Q: The target is a RinA family phage transcriptional regulator from Limosilactobacillus: MRKEVKSLVIVILKDYPSIDKKLKSRKFELMHPLHKRDENVGGGRAINRPWTYYDDMLITIDQDRYMHRLKREKEAIDLALQDAGDCTQKIIKECYFNPNHKTIKNLVATGDIWCSTTKAYKLRDQFIVDVAKKLDLDVF

The starting binder is a nanobody, numbered sequentially rather than by an antibody scheme: QVQLVESGGGLVQPRGSLRLSCAASGFISLIYAMSWYRQAPGKEREMVSTIFMISEETNYSDSVKGRFTISRDNAKNTVYLHMNSLKPEDTAVYYCNAIILGRSPWGQGTQVTVSS

This is the structural model for those sequences.
């Protein structure tokens, strides 16, 4: 797998716990933009903008590419978690979702997961590949 | 969809400089990272430099560290590769690549030739 794609998926995984909050905040920003200044440089000809303001705002929210990206990231991770076994889920939650970011060595040493260190790294890497594929990233 | 256009390649003498440009158009908000790759004749395509859009972190291959600089101009949706102290070994086709949701687009490539 391309090194930059792997690095990117890891960044996305670490951000996963905050995606719902980011979606709510972005939706609020799009519904309540900061002061819009309409400078009336051409007199009455610029007046037609007010009636389209709501239509433009609703289109912007529906077509917002940042929200679309975050929704795809969340969906890809949720689906990959549903497909994953319990050991994989524990690894991803403790290493990437938990703010403490435990290591695989810690999880094996404490008995939090019951697979070997070698198996645990393979499960983690397979999960990263699975997420990358669900995001339709160019992994090779 | 995202489209990438490279420019700035050419013939240059050793220890010379070039600046490559990669202009992005289309759904550019989908871009996570922009990378420069190069491919010399008979060799595999190799990563040269990457810039991550969210963090603004940069990464370089060992062969170009200290000589090349990647940068971006968000107003123009353009990424630059500033190449200094060029060597004949830098002769290759340079490709721009975007890491996006969906298929990662590649540019057509721009030839850089450093005379020996």
């Amino acid at each position: 797998m391309r090194k930059e794609v792997k690095s990117l998926v890891i960044v996305i995984l670490k951000d996963y716990p905050s995606i719902d909050k980011k979606l709510k905040s972005r939706k609020f920003e799009l519904m309540h933009p900061l002061h819009k200044r309409d400078e009336n440089v051409g007199g009455g000809r610029a007046i037609n903008r007010p009636w389209t303001y709501y239509d433009d705002m609703l289109i912007t929210i529906d077509q917002d590419r940042y929200m679309h990206r975050l929704k795809r990231e969340k969906e890809a991770i949720d689906l990959a978690l549903q497909d994953a076994g319990d050991c994989t889920q524990k690894i991803i939650k403790e290493c990437y979702f938990n703010p403490n970011h435990k290591t695989i060595k810690n999880l094996v040493a404490t008995g939090d997961i019951w697979c070997s260190t070698t198996k645990a790294y393979k499960l983690r890497d397979q999960f990263i590949v699975d997420v990358a594929k669900k995001l339709d990233l160019d992994v090779f | 969809q995202v489209q990438l256009v490279e420019s700035g390649g050419g013939l240059v003498q050793p220890r010379g400089s070039l600046r490559l440009s990669c202009a992005a158009s289309g759904f550019i908000s989908l871009i996570y990272a922009m990378s420069w790759y190069r491919q010399a004749p008979g060799k595999e395509r190799e990563m040269v430099s990457t810039i991550f859009m969210i963090s603004e972190e940069t990464n370089y291959s060992d062969s170009v560290k200290g000589r090349f600089t990647i940068s971006r101009d968000n107003a123009k949706n353009t990424v630059y590769l500033h190449m200094n102290s060029l060597k004949p070994e830098d002769t290759a086709v340079y490709y721009c690549n975007a890491i996006i949701l969906g298929r990662s687009p590649w540019g057509q490539g721009t030839q850089v030739t450093v005379s020996s």

What is the site like?

A: It is mostly helical. The target offers hydrophobic side chains such as Leu8, Val11, Ile12 and Leu135, charged ones including Arg65, Arg69, Arg72 and Glu73, and loop residues such as Asp136, Leu137 and Phe140. All structures and shifts in binding here are predicted, not measured.

Q: Does G102D, in the binder's CDR3, bring about stronger binding than the starting design has?

A: No, predicted binding weakens. Neither design has a reliable placement on the target, so contacts cannot explain why aspartate fares worse than glycine.

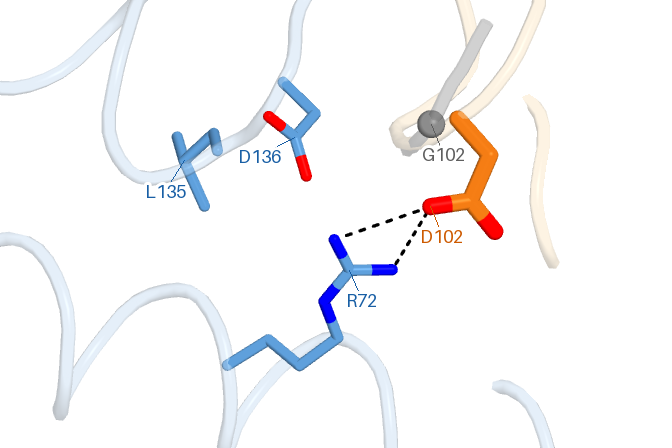
G102D is shown with the old residue in gray, the new one in orange, and target residues Arg72, Leu135 and Asp136 in blue. In every panel, a dashed line is a polar contact in that particular model; some don't hold up in repeat predictions, and the text doesn't count them.

Q: Will the target be bound less tightly after F27Q, in CDR1?

A: Yes, less tightly, by prediction. An aromatic ring gives way to a polar amide, and the binder's position remains uncertain.

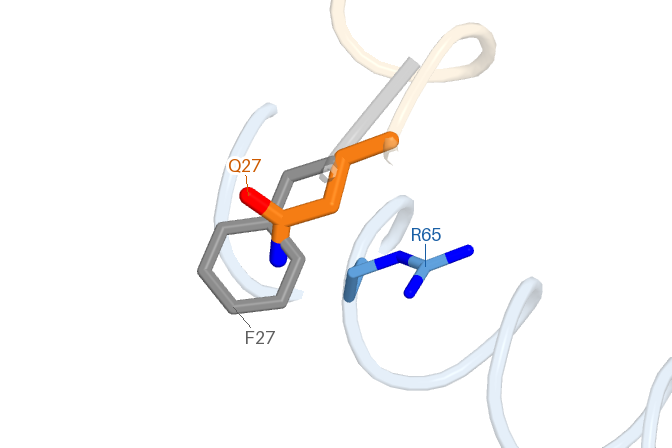
F27Q is shown with the target's Arg65.

Q: What does G102F do to the interaction?

A: It loosens the modelled interaction, again without a dependable pose. Since aspartate also loses here, this CDR3 position may benefit from glycine's flexibility in the starting design, but that is tentative.

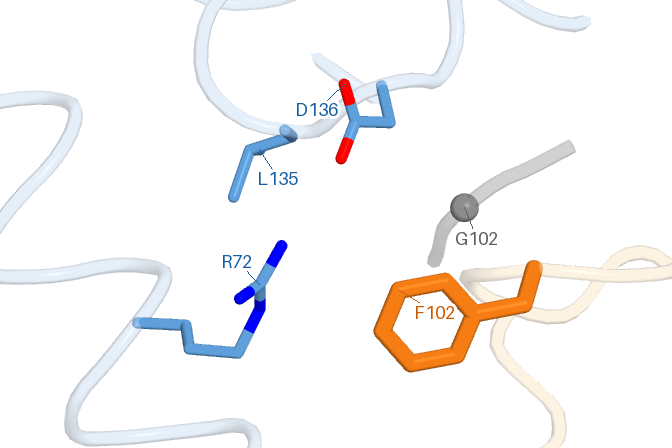
G102F appears with target residues Arg72, Leu135 and Asp136.

Q: Does the CDR3 variant I99N show enhanced affinity?

A: No, computed affinity is diminished. A hydrophobic side chain turns polar, but there are no trustworthy contacts to compare.

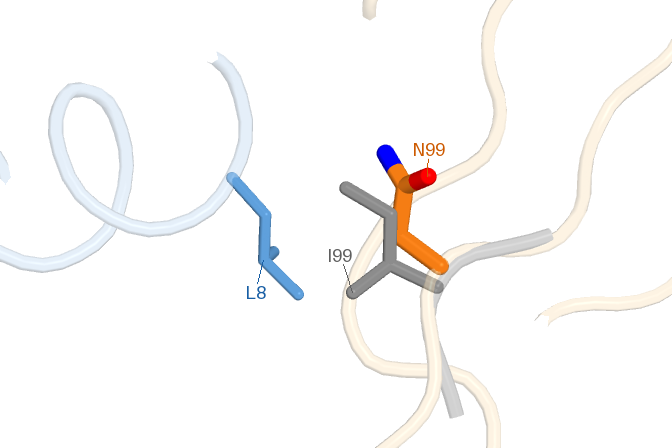
I99N is shown with the target's Leu8, the earlier binder overlaid on the variant's pose.

Q: Does I100P, next along the loop, strengthen binding?

A: No, binding is expected to weaken. Proline restricts the backbone, though with the placement unresolved, the cause stays open.

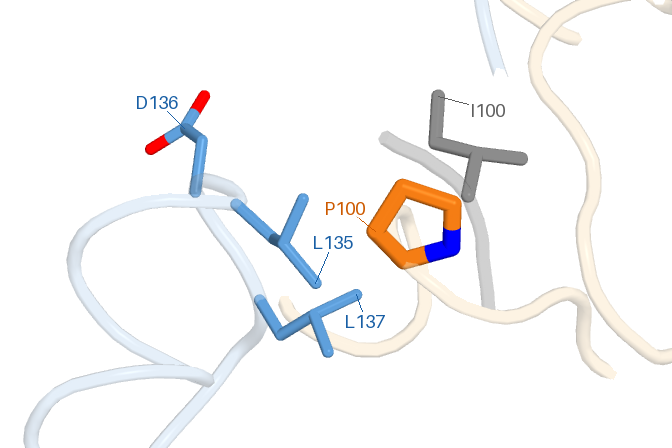
I100P appears with target residues Leu135, Asp136 and Leu137.

Q: Is the target held less tightly after S35I, in CDR1?

A: No, about equally tightly in the prediction. Replacing a small hydroxyl side chain with a larger hydrophobic one leaves the pose unsettled. The starting sequence remains the best design so far.

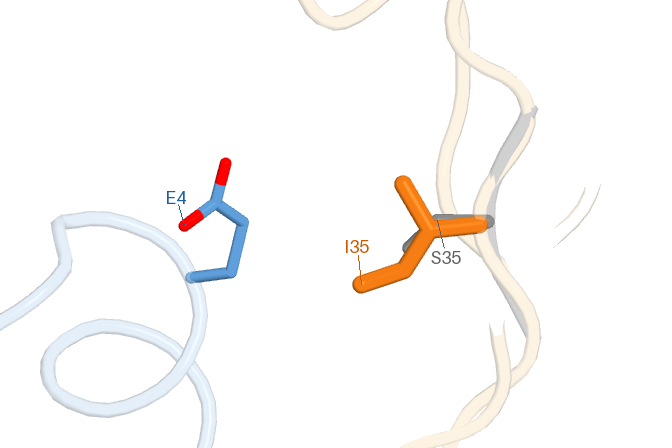
S35I is shown with the target's Glu4, the earlier binder overlaid on the variant's pose.

Q: What do L30D and I100T together do to the interaction?

A: They tighten the predicted interaction, and both carry forward. The binder now takes a well-defined position, with its CDR1 Asp30 forming a salt bridge to the target's Arg65 and its CDR3 Thr100 grazing the target's Leu137. Pairing opposite charges plausibly helps anchor it, but neither change is tested alone, so neither can take the credit.

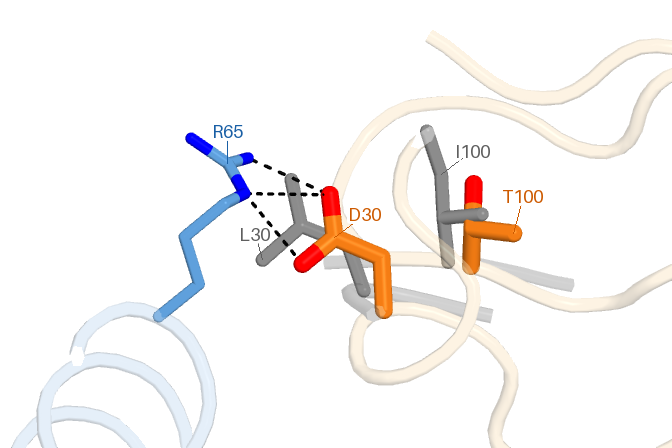
The L30D and I100T variant is shown with the target's Arg65.

Q: Does adding I31L and I54P enhance affinity over the best design so far?

A: No, predicted affinity falls, and the pose becomes uncertain again. Beforehand, Ile31 in CDR1 hydrogen-bonds through its backbone to the target's Arg69, while Ile54 in CDR2 rests against the target's Val11 and Asp15. Proline might distort CDR2, or leucine might shift CDR1; the effects cannot be separated.

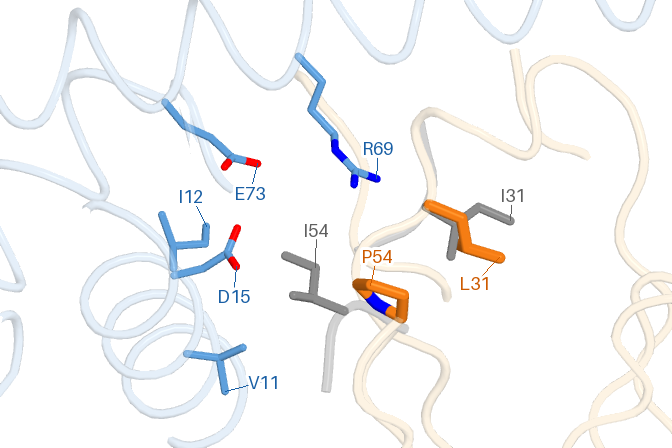
I31L and I54P are overlaid on the earlier design's pose, with target residues Val11, Ile12, Asp15, Arg69 and Glu73.

Q: Does S55N, in CDR2, bring stronger binding?

A: Yes, far stronger binding is predicted, and the change is kept. Serine and asparagine both merely brush the target's Val11, and the binder's Gly102 loses a backbone hydrogen bond with the target's Asp136. These contacts do not explain so large a gain.

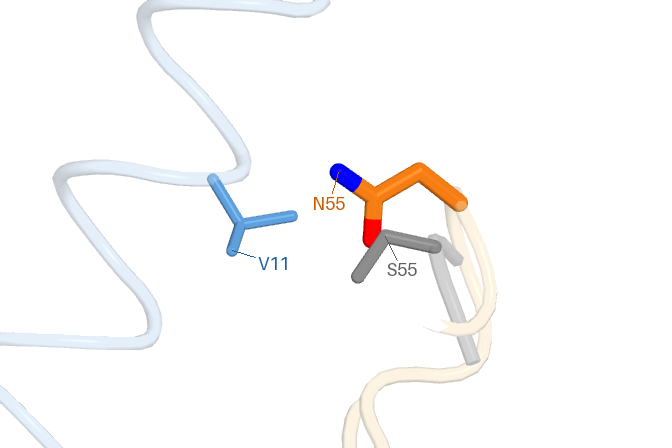
S55N appears with the target's Val11.

Q: Will the target be bound less tightly after I99L?

A: Yes, far less tightly, as modelled. The binder's Ile99 lies against target residues Glu4 and Leu8, whereas leucine meets Val5 and Leu8. The binder's Gly102 regains its bond to the target's Asp136, but the binder's Ser104 loses contact with the target's Phe140. These isomers differ only in branching, so isoleucine's shape may matter for seating CDR3.

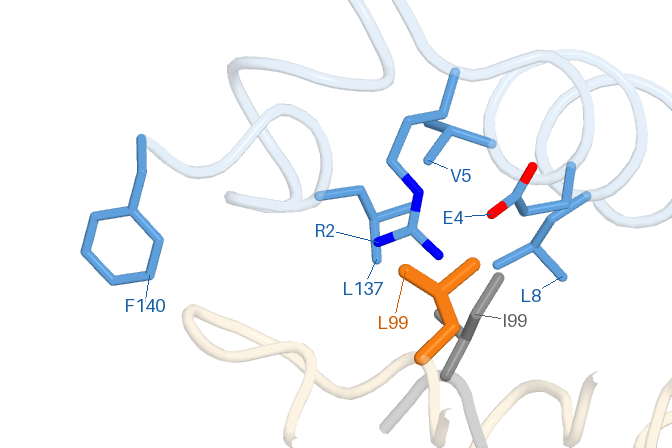
I99L is shown with target residues Arg2, Glu4, Val5, Leu8, Leu137 and Phe140.

Q: How do F27M and F52R together affect the interaction?

A: They greatly loosen the computed interaction, leaving no reliable pose. In the best design so far, CDR1's Phe27 leans on the target's Arg65, and CDR2's Phe52 covers the target's Ser7, Leu8 and Val11. A charged arginine probably suits that largely hydrophobic patch poorly, although losing either ring could contribute.

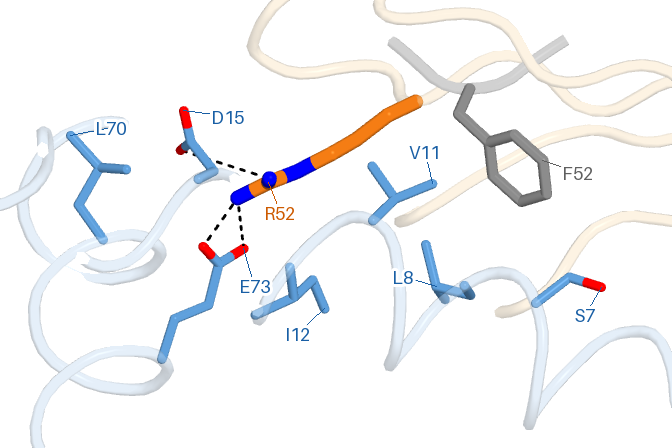
F52R is shown with target residues including Ser7, Leu8, Val11, Ile12 and Asp15.

Q: Does the CDR1 variant with S29Y and I31G show enhanced affinity?

A: No, expected affinity is sharply diminished. The binder's Ser29 sits against target residues Arg65 and Tyr66, and both it and the binder's Ile31 make backbone hydrogen bonds to the target's Arg69. Their replacements only skim Arg69, and the binder's Ser104 also loses its hold on the target's Arg2 and Phe140. Tyrosine's bulk, glycine's flexibility or both may move the backbone out of bonding position.

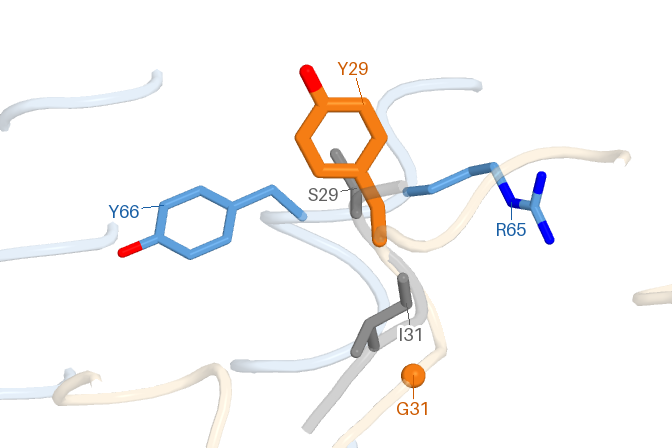
The S29Y and I31G variant appears with target residues Arg65 and Tyr66.

Q: Does L101M, in CDR3, make binding stronger?

A: Yes, stronger binding is predicted, making this the best design so far. Methionine keeps leucine's contacts with the target's Arg69 and Arg72 and also reaches its Leu135. The backbone bond between the binder's Gly102 and the target's Asp136 returns. A longer, unbranched side chain likely fits past the arginines to reach the hydrophobic surface.

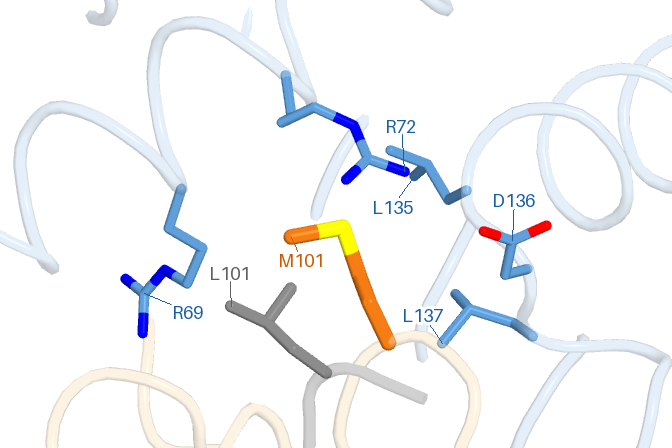
L101M is shown with target residues Arg69, Arg72, Leu135, Asp136 and Leu137.

Q: Is the target bound less tightly after M101F?

A: Yes, less tightly in the prediction, so methionine stays. The ring keeps contact with the target's Arg72 and Leu135 but exchanges Arg69 for Asp136, and the binder's Tyr32 loses a hydrogen bond to the target's Glu73. This spot seems to favor flexible reach over rigid bulk.

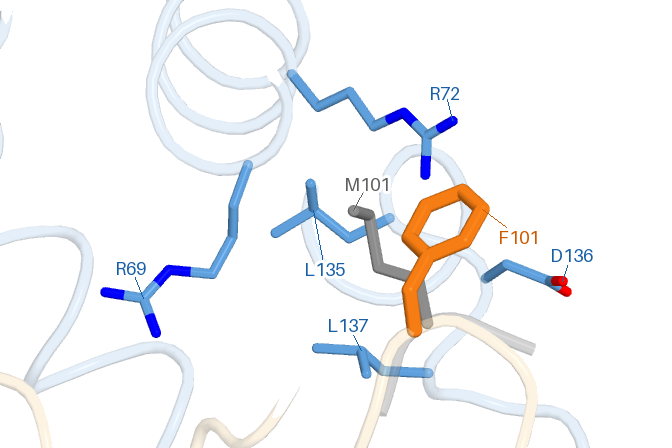
M101F appears with target residues Arg69, Arg72, Leu135, Asp136 and Leu137.

Q: What does G102K do to the interaction?

A: Nothing notable; the modelled interaction holds, and glycine is retained. Lysine gives up the backbone bond to the target's Asp136 and brings its positive charge near the target's Arg65, while the binder's Met101 trades the target's Arg72 for His68. A lost bond and neighboring like charges would usually cost something, so the contacts do not readily explain the tie.

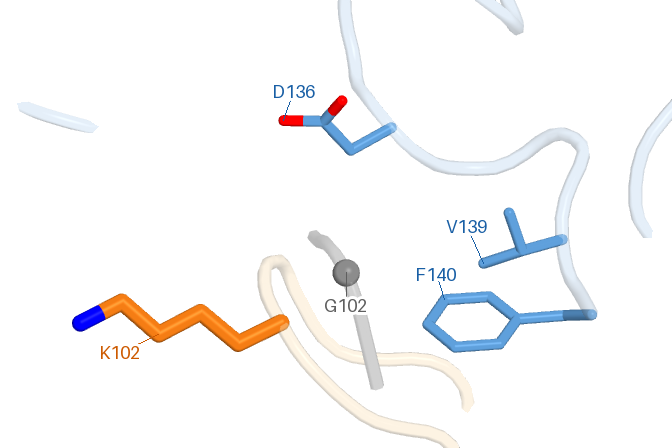
G102K is shown with target residues Asp136, Val139 and Phe140.

Q: Does Y32L, in CDR1, enhance affinity over the best design so far?

A: Yes, predicted affinity is enhanced, and the change is kept. Tyrosine touches target residues Leu8, Ile12, Arg69, Glu73 and Leu137 and hydrogen-bonds to Glu73; leucine retains only Leu8 and Arg69. Meanwhile, the binder's Met101 gains contact with the target's Glu73, and the binder's Ile99 leaves the target's Glu4. The smaller side chain may let its neighbors settle better, though the contacts alone do not establish that.

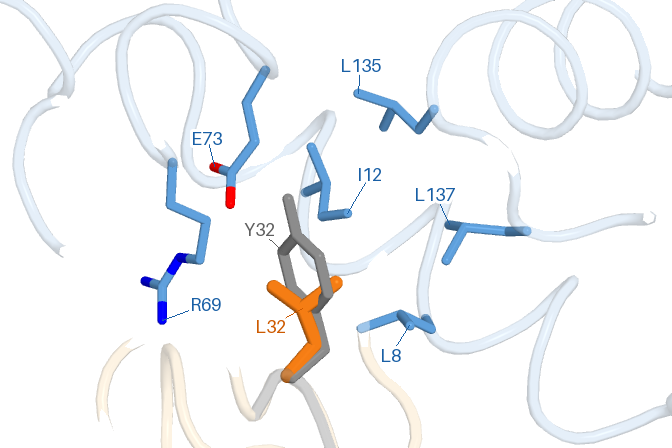
Y32L appears with target residues Leu8, Ile12, Arg69, Glu73, Leu135 and Leu137.

Q: Which design is best overall?

A: The one carrying L30D, Y32L, S55N, I100T and L101M, predicted to bind far better than the start and with a confidently modelled interface: QVQLVESGGGLVQPRGSLRLSCAASGFISDILAMSWYRQAPGKEREMVSTIFMINEETNYSDSVKGRFTISRDNAKNTVYLHMNSLKPEDTAVYYCNAITMGRSPWGQGTQVTVSS

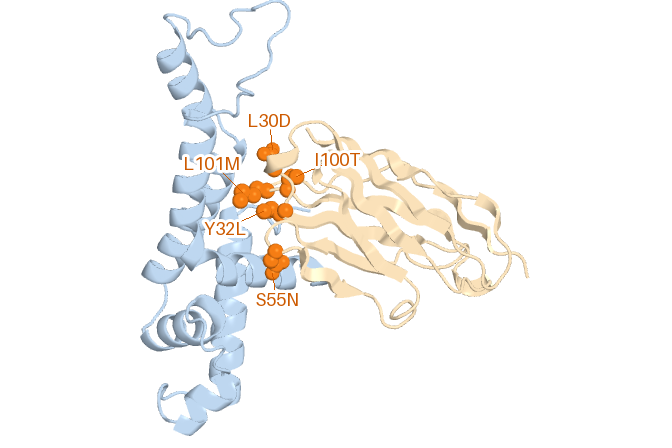
The whole final complex shows the target in pale blue, the binder in pale orange, and side chains that differ from the start as orange spheres.

Q: What does this target want from a binder?

A: The predictions favor hydrophobic cover for the target's Leu8, Val11 and Ile12, supplied by binder residues Leu32, Phe52, Ile54 and Ile99. Shape matters: they prefer leucine to tyrosine at binder position 32, and isoleucine to leucine or asparagine at 99. At 101 they favor flexible methionine, spanning the target's Arg69, Arg72, Glu73 and Leu135. They also strongly favor the binder's Asn55, for unclear reasons.

Around the target's Arg65, the favored binder places aromatic Phe27 and acidic Asp30, the latter tested only alongside Thr100. The backbones of its Ser29 and Ile31 bond to the target's Arg69. Further hydrogen bonds join binder Tyr37 to target Glu4, binder Asn97 and Ser104 to target Arg2, and binder Gly102 to target Asp136, though that last bond appears dispensable.

The predictions argue against phenylalanine at binder position 101 and, in the starting design, against glutamine at 27, proline at 100, and aspartate or phenylalanine at 102. Paired changes suggest, less firmly, avoiding bulk at 29, glycine at 31, positive charge at 52 and proline at 54.